Student: How does a binder grip a surface that mixes acidic side chains with exposed aromatic rings? The target is a YecA family protein from Pseudomonadota, possibly one domain of it.

Target: MNKGVLAQATVRASEALDAVYRAFEMPAPSRIEGCPCCIDTRGTDVLLATPLREISGMALWRYVSGAFLTVGDEQDFRYLLPRILDVSVSDPANANNPEIVLGKLSLAGWDSWPPHEKAVIEMFVGAWFELALASDLAEADEGWIGWDAESVLCGAARAGVQLDRWLLRLAAPDAAPVLANIRDRFPRKPSGFWEDVPCAFHAVRVFLDQGRA

Starting nanobody: DVQLVESGGGLVQPGGSLRLSCAYSGSTFGLRHFDWYRQAPGKERELVAGIRSYSLYYADSTNYADSVKGRFTISRDSAKNTVYLQMNSLKPEDTAVYYCNALKRSLEGITDYWGQGTQVTVSS

In silico complex, binder last:
Amino acid sequence: MNKGVLAQATVRASEALDAVYRAFEMPAPSRIEGCPCCIDTRGTDVLLATPLREISGMALWRYVSGAFLTVGDEQDFRYLLPRILDVSVSDPANANNPEIVLGKLSLAGWDSWPPHEKAVIEMFVGAWFELALASDLAEADEGWIGWDAESVLCGAARAGVQLDRWLLRLAAPDAAPVLANIRDRFPRKPSGFWEDVPCAFHAVRVFLDQGRA
Amino acid sequence: DVQLVESGGGLVQPGGSLRLSCAYSGSTFGLRHFDWYRQAPGKERELVAGIRSYSLYYADSTNYADSVKGRFTISRDSAKNTVYLQMNSLKPEDTAVYYCNALKRSLEGITDYWGQGTQVTVSS
Repeated sequence: MNKGVLAQATVRASEALDAVYRAFEMPAPSRIEGCPCCIDTRGTDVLLATPLREISGMALWRYVSGAFLTVGDEQDFRYLLPRILDVSVSDPANANNPEIVLGKLSLAGWDSWPPHEKAVIEMFVGAWFELALASDLAEADEGWIGWDAESVLCGAARAGVQLDRWLLRLAAPDAAPVLANIRDRFPRKPSGFWEDVPCAFHAVRVFLDQGRA
Repeated sequence: DVQLVESGGGLVQPGGSLRLSCAYSGSTFGLRHFDWYRQAPGKERELVAGIRSYSLYYADSTNYADSVKGRFTISRDSAKNTVYLQMNSLKPEDTAVYYCNALKRSLEGITDYWGQGTQVTVSS
């Protein structure tokens, strides 16, 4: 049952990701600017020389970690964004994790982007959460404790996405194993990536506490 | 297009220790699931330990076969593209060829990769 749900969630996430690629289709920038001491070690020339869909996660992680701090601007980020999201879904390690990647959306000021771009990203992030939940459920069936759903939840909070519908999704009976794992480990105070989004953190905390009675 | 290379096997006395390494290379994007299997002569390949990676903030999830729990530890160093199996308190029953396995889950599907294996011999 959960493997069939995982397959459906994978297809839907893939379709949503393709929509992101289409909505953000644009010419590669001629160069990516940044702090001189950091730009040479970030491998940005490889990012511009490689077809977008072929850029490796290894090539991306140095850019992603430094984006809006030491390297790149909004236009570079918009060009790379579909591939950044693509990599994060499959390989969240090495600074490609949802918390960092989706946090960069807030740094980019994506709330002011054209409505169709925002809508496509929001649909993708929703599909990503469903995929992460389906993955954690399939792994729970095999005796694994997975954290993909919690990771995407935190990333969405850092992007400024409203969590209400996602918390409602976690309350559904079929999500019970994943909700139980989150409830057992969720911190009492904002820590780590939650420190930047204390209001979202508290909403999750309240939600989790309602199930304790 | 993913290569897994095991190393660190050898001959060891009962009660001794070995650390196996599984170096992975090639198209390593999406490699988050790693398992160690072993196969003793005349027996079927069996799962020994597994590790699942999520994000940098969350600890990896690990599981062990009952026969090795408490004696073996699986770990991953993503910076070195290597998965380890620390084997302590080795017994003659641990004698086997040890294989590294990786499962790539991506939006394009699921692919299995296997190493060539490394021999571990625990002589009594």

Tutor: Burying a carboxylate costs water contacts unless a polar partner replaces them, while rings suit close nonpolar packing. All structures and binding outcomes here are computed, not measured in an assay. Numbering runs sequentially along each chain, and each design modifies the best so far, the parent.

Student: Take S53T/L56P/R105F. In the nanobody, CDR2's S53 has no stable contact and L56 rests on target N94, while CDR3's R105 grazes target L6 and S90.

Tutor: Predicted binding is essentially unchanged, so the parent stays. All three replacements only brush the target, suggesting that these positions contribute little here.

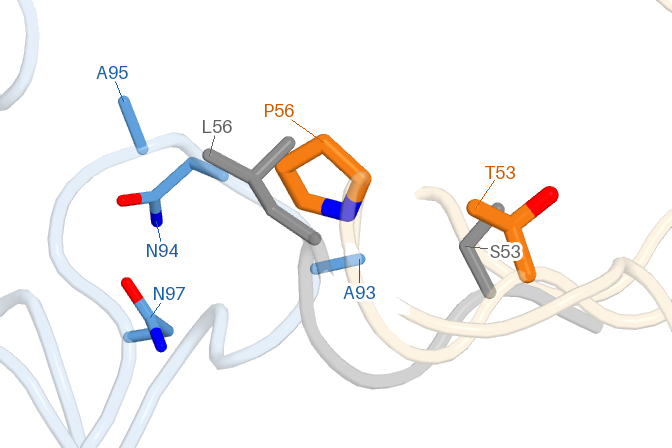
L56P and S53T near target A93 and N94, with old side chains gray, new ones orange and target residues blue. Each close-up shows one of several predicted models, with close polar atoms joined by dashes; the description keeps to bonds found in a majority of the models.

Student: What about Y54F/S55V in CDR2? Y54 hydrogen-bonds to target E139 and lies against G146 and W147; S55 skims target N97.

Tutor: This is predicted to weaken binding greatly, and no reliable complex emerges. Two hydroxyls disappear together, and either loss might matter.

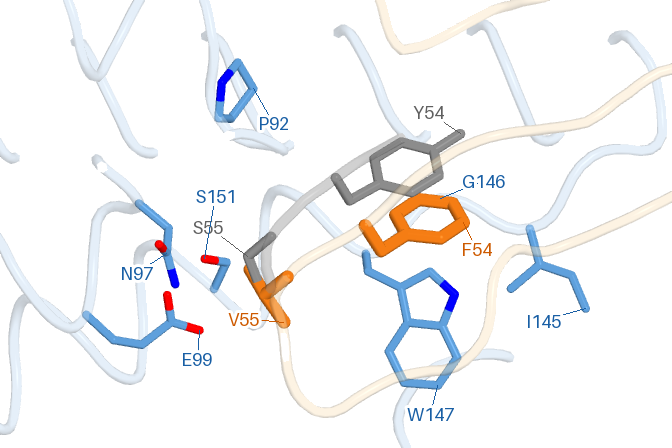
Y54F and S55V near target N97, G146 and W147.

Student: And D35F/G50L/L107I? D35 makes no lasting contact, G50 grazes target W144, and CDR3's L107 sits against target S14, L17 and V89.

Tutor: Predicted binding falls sharply, with no trustworthy pose. Added bulk at 35 or 50, or altered branching at 107, could be responsible.

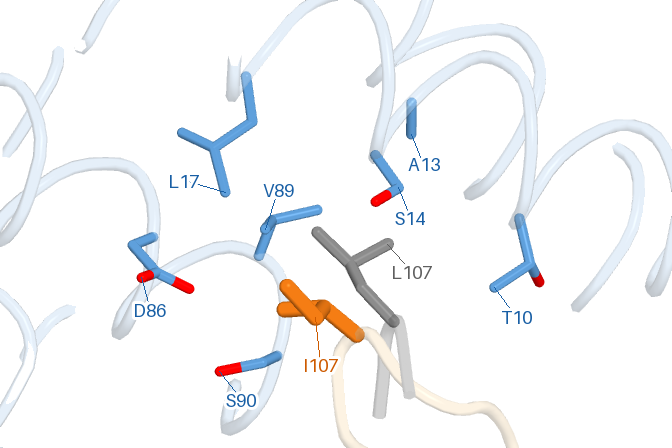
L107I beside target S14, L17 and V89.

Student: Consider R52K/Y54F. CDR2's R52 lies on target W144, and Y54 donates its hydrogen bond to E139.

Tutor: The pair is predicted to weaken binding considerably. K52 gains a salt bridge to E139 and F54 still meets W147, but binder positions 54 and 33 both lose their hydrogen bonds to E139. The new bridge apparently cannot compensate.

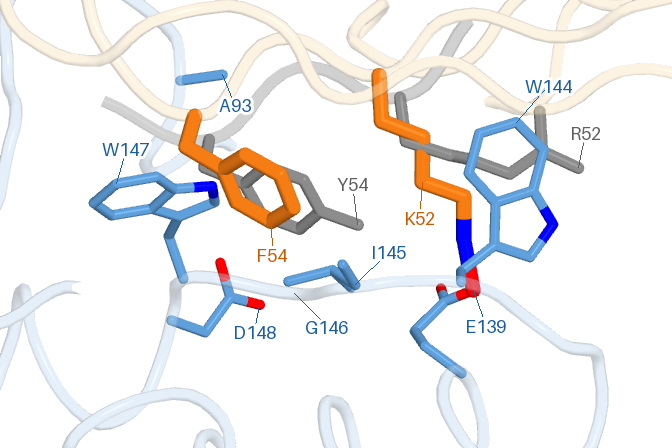
Y54F and R52K near target E139, W144 and W147.

Student: How does I51V/Y58F fare? In CDR2, I51 brushes target W144 and Y58 leans on W147.

Tutor: It is predicted to strengthen binding and becomes the parent. V51 still only brushes W144, but F58 now reaches target E150, S151 and R185 as well as W147, and binder S55 gains a hydrogen bond to E99. Dropping the hydroxyl may let the ring settle closer, though neither change is tested alone.

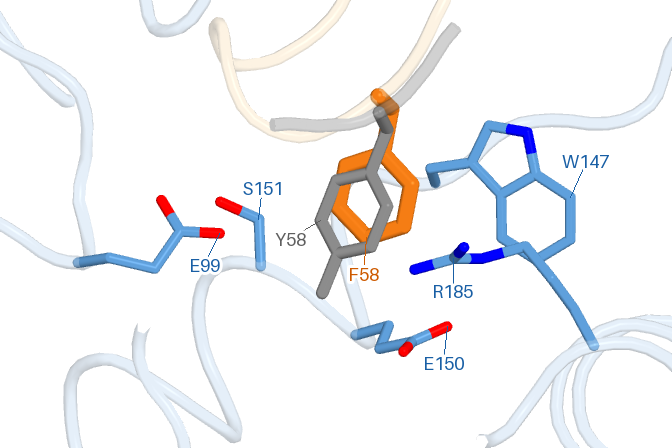
Y58F among target W147, E150, S151 and R185.

Student: Then R32K/S55T? CDR1's R32 covers target P92 and A93 and forms a salt bridge with D148; S55 has that bond to E99.

Tutor: The prediction is much weaker binding, without a dependable pose. Charge and hydroxyl both survive, so side-chain shape may matter at one or both positions.

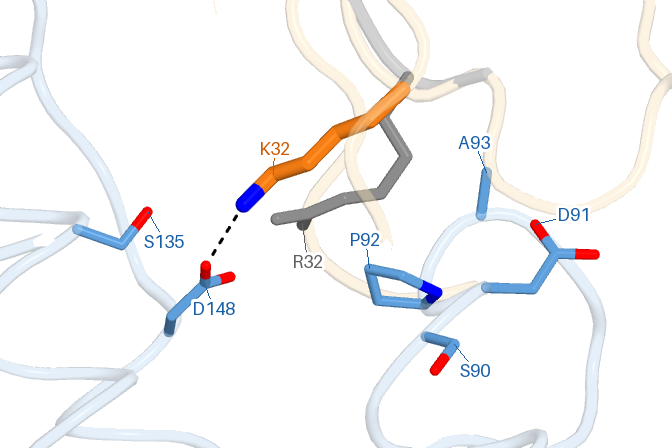
R32K near target P92, A93 and D148.

Student: What of G50E/S106Q? G50 lightly touches target W144, and CDR3's S106 lightly touches T10 and S90.

Tutor: Binding is predicted to weaken drastically, and the placement is uncertain. Those faint contacts explain little, though position 50 may lack room for a side chain.

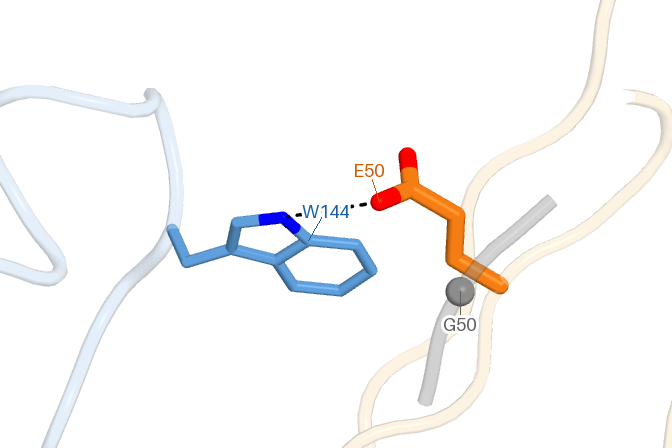
G50E beside target W144.

Student: Suppose we take R32H/F58Y. R32 pairs with target D148, and F58 spans W147, E150, S151 and R185.

Tutor: That is predicted to weaken binding. H32 keeps only A93, losing the salt bridge. Y58 hydrogen-bonds to E99 in place of binder S55, and of its packing partners retains just W147. Either loss could account for the decline.

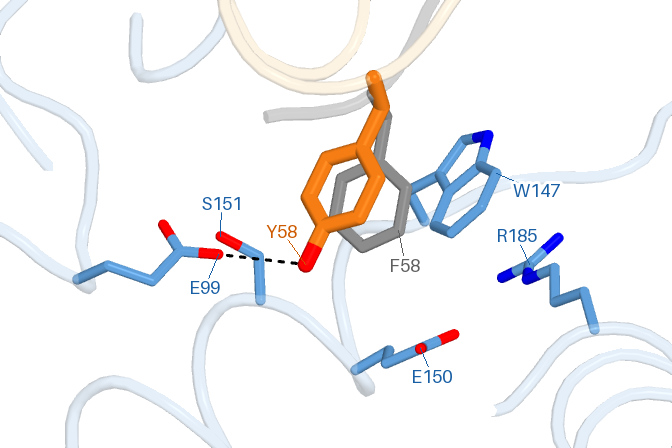
F58Y near target E99, W147 and R185.

Student: And Y54N/I110L? Y54 bonds to target E139 and lies along G146, W147 and D148; CDR3's I110 has no persistent contact.

Tutor: Predicted binding weakens greatly. N54 reaches only W147, and binder F58 loses three partners. L110 stays clear of the target, so I suspect the missing ring, which may also brace the loop.

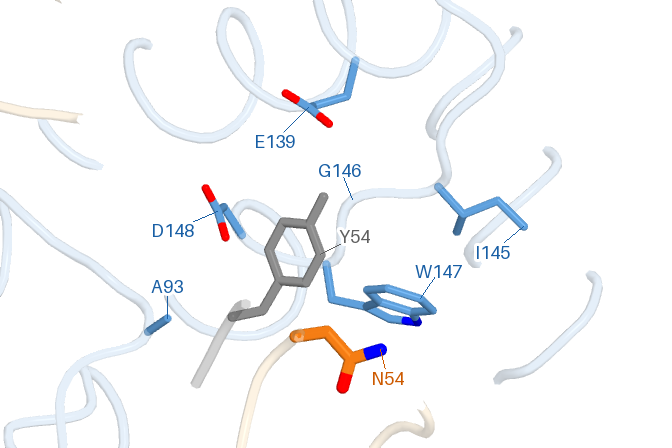
Y54N near target E139, W147 and D148.

Student: How about F29A/L107V? CDR1's F29 rests on target V87, S90 and D91, and L107 on S14, L17 and V89.

Tutor: The pair is predicted to weaken binding substantially. A29 retains only D91, V107 merely grazes T10 and S14, and the bond from binder S55 to E99 disappears. Valine may be too short for its patch, though both side chains shrink together.

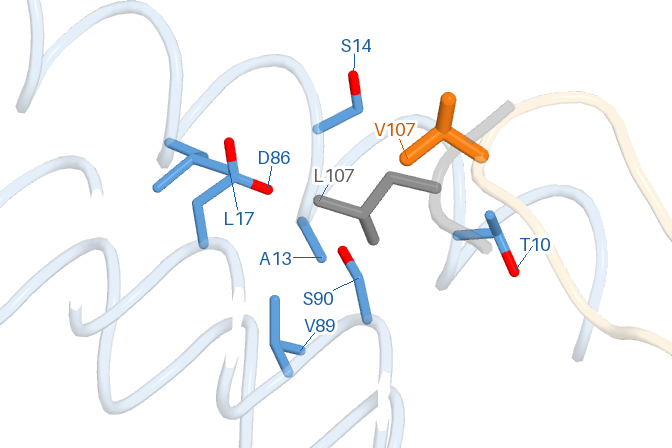
L107V near target T10, S14, L17 and V89.

Student: What happens with V51K/S53A? V51 skims target W144, and S53 skims A93.

Tutor: A large loss of binding is predicted, with no convincing complex. The contacts do not explain it; perhaps lysine disturbs the nanobody's own packing.

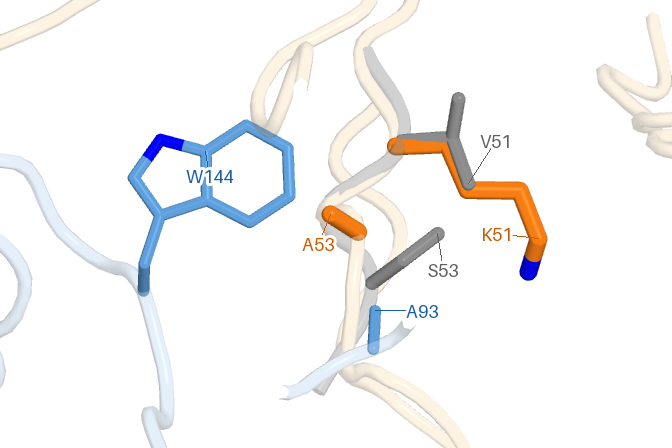
S53A and V51K, overlaid on the parent's pose, near target A93 and W144.

Student: Take F29R/G30E in CDR1. F29 meets target V87, S90 and D91, and G30's backbone hydrogen-bonds to D91.

Tutor: Predicted binding drops steeply, and no pose is credible. Glutamate might repel D91 or distort a turn that needs glycine, but arginine may contribute too.

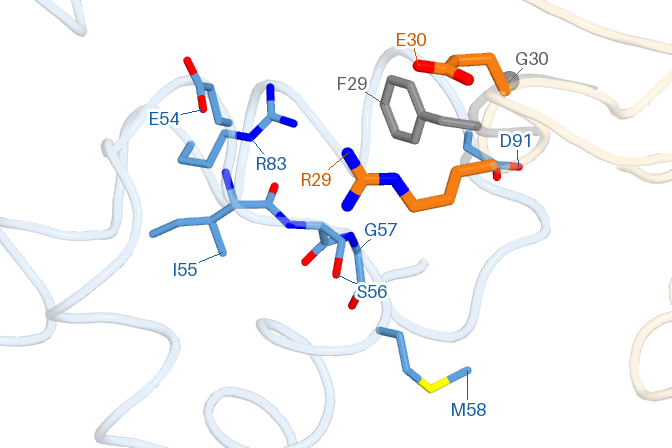
F29R and G30E, overlaid on the parent's pose, near target R83 and D91.

Student: And L56A/Y57D in CDR2? L56 now brushes target A93, A95 and N97, while Y57 sits on F193.

Tutor: This is predicted to strengthen binding, and both changes carry forward. A56 has no stable contact. D57 keeps F193 and adds a salt bridge and backbone hydrogen bond to target R185, despite the like charge of E99 nearby. Binder R52 and R105 form salt bridges with E139, while H33 and Y54 lose their hydrogen bonds to it. Better charge pairing plausibly explains the gain.

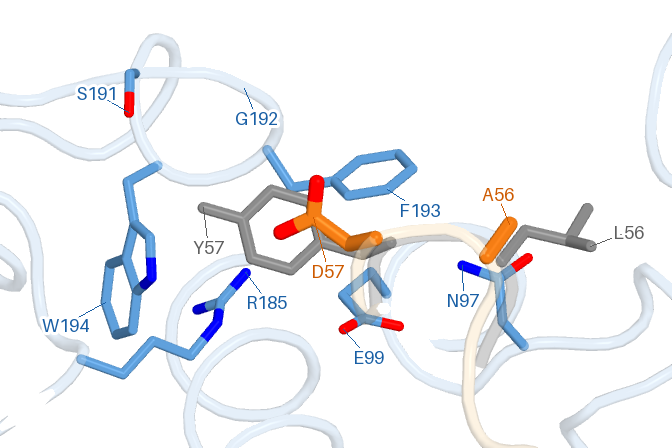
Y57D and L56A near target E99, R185 and F193.

Student: What about F29P/H33R/S106N? F29 lies on target V87, S90 and D91, CDR1's H33 now only grazes E139, and S106 grazes T10 and S90.

Tutor: Together they are predicted to strengthen binding, giving a new parent. R33 forms a salt bridge with E139 and a hydrogen bond to S135, making it the likeliest contributor. N106 remains peripheral and P29 just brushes D91, so a ring as large as phenylalanine's seems dispensable there.

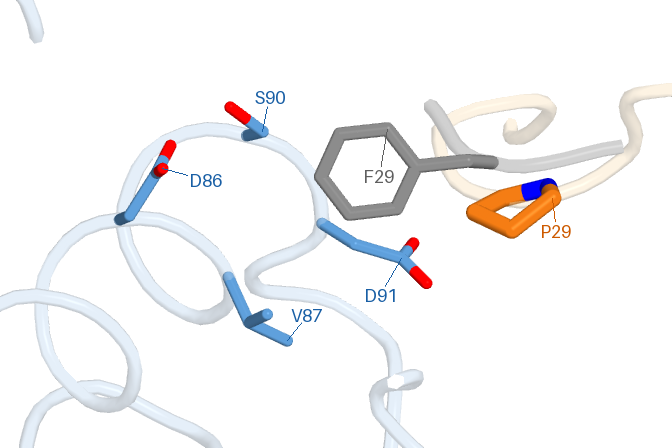
F29P near target V87, S90 and D91.

Student: Consider G30N/Y54M. G30 bonds through its backbone to target D91, and Y54 covers G146, W147 and D148.

Tutor: Much weaker binding is predicted, with no settled pose. Methionine lacks a flat ring and asparagine restricts the backbone more than glycine; either could hurt.

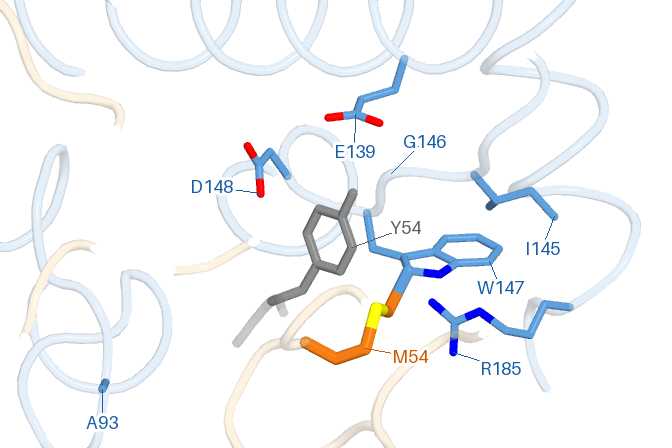
Y54M near target G146, W147 and D148.

Student: And Y54L/L107H? Y54 has those same partners, and L107 rests on target V89.

Tutor: This is predicted to weaken binding severely, leaving no reliable arrangement. Leucine may fit the tyrosine's surface poorly, and histidine brings polarity to a nonpolar contact.

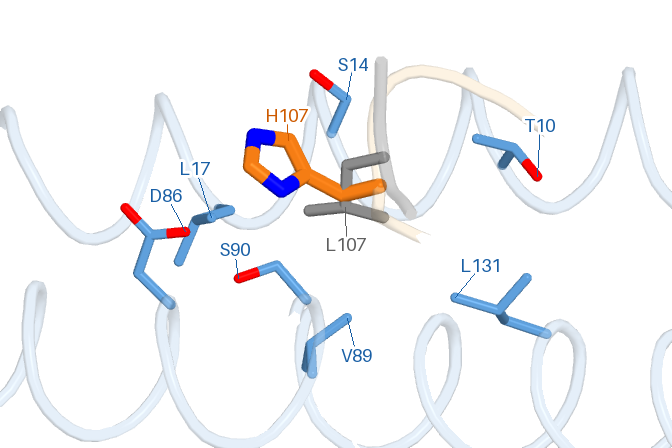
L107H near target L17, V89 and L131.

Student: Which design comes out best overall?

Tutor: The one carrying F29P/H33R/I51V/L56A/Y57D/Y58F/S106N. Its modelled interface is confident, and it is predicted to bind far more strongly than the start.

Final nanobody: DVQLVESGGGLVQPGGSLRLSCAYSGSTPGLRRFDWYRQAPGKERELVAGVRSYSADFADSTNYADSVKGRFTISRDSAKNTVYLQMNSLKPEDTAVYYCNALKRNLEGITDYWGQGTQVTVSS

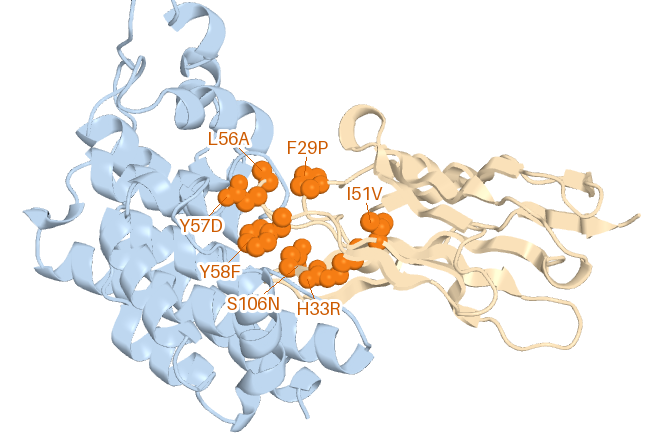
The final complex, with the target pale blue, the binder pale orange and changed side chains as orange spheres.

Student: So what does this target want from a binder?

Tutor: The predictions favor arginines facing its acids: binder R32 at D148, and R33, R52 and R105 around E139. They favor aromatic rings around target W147, with tyrosine at binder 54 and phenylalanine at 58. Tyrosine's advantage may go beyond its bond to E139, which the best design lacks.

Binder D57 suits the area by target R185 and F193, although only its backbone bond to R185 persists in the final model. Binder S55 supplies a small hydroxyl for E99, G30 a backbone bond to D91, and L107 nonpolar contact with V89. Framework S61 and N63 hold the target backbone at I145 and G143.

The predictions argue against replacing binder G30, R32, Y54, S55 or L107, adding bulk at 50, or putting lysine at 51 or 52. Every design combines changes, so each single-position preference remains an inference.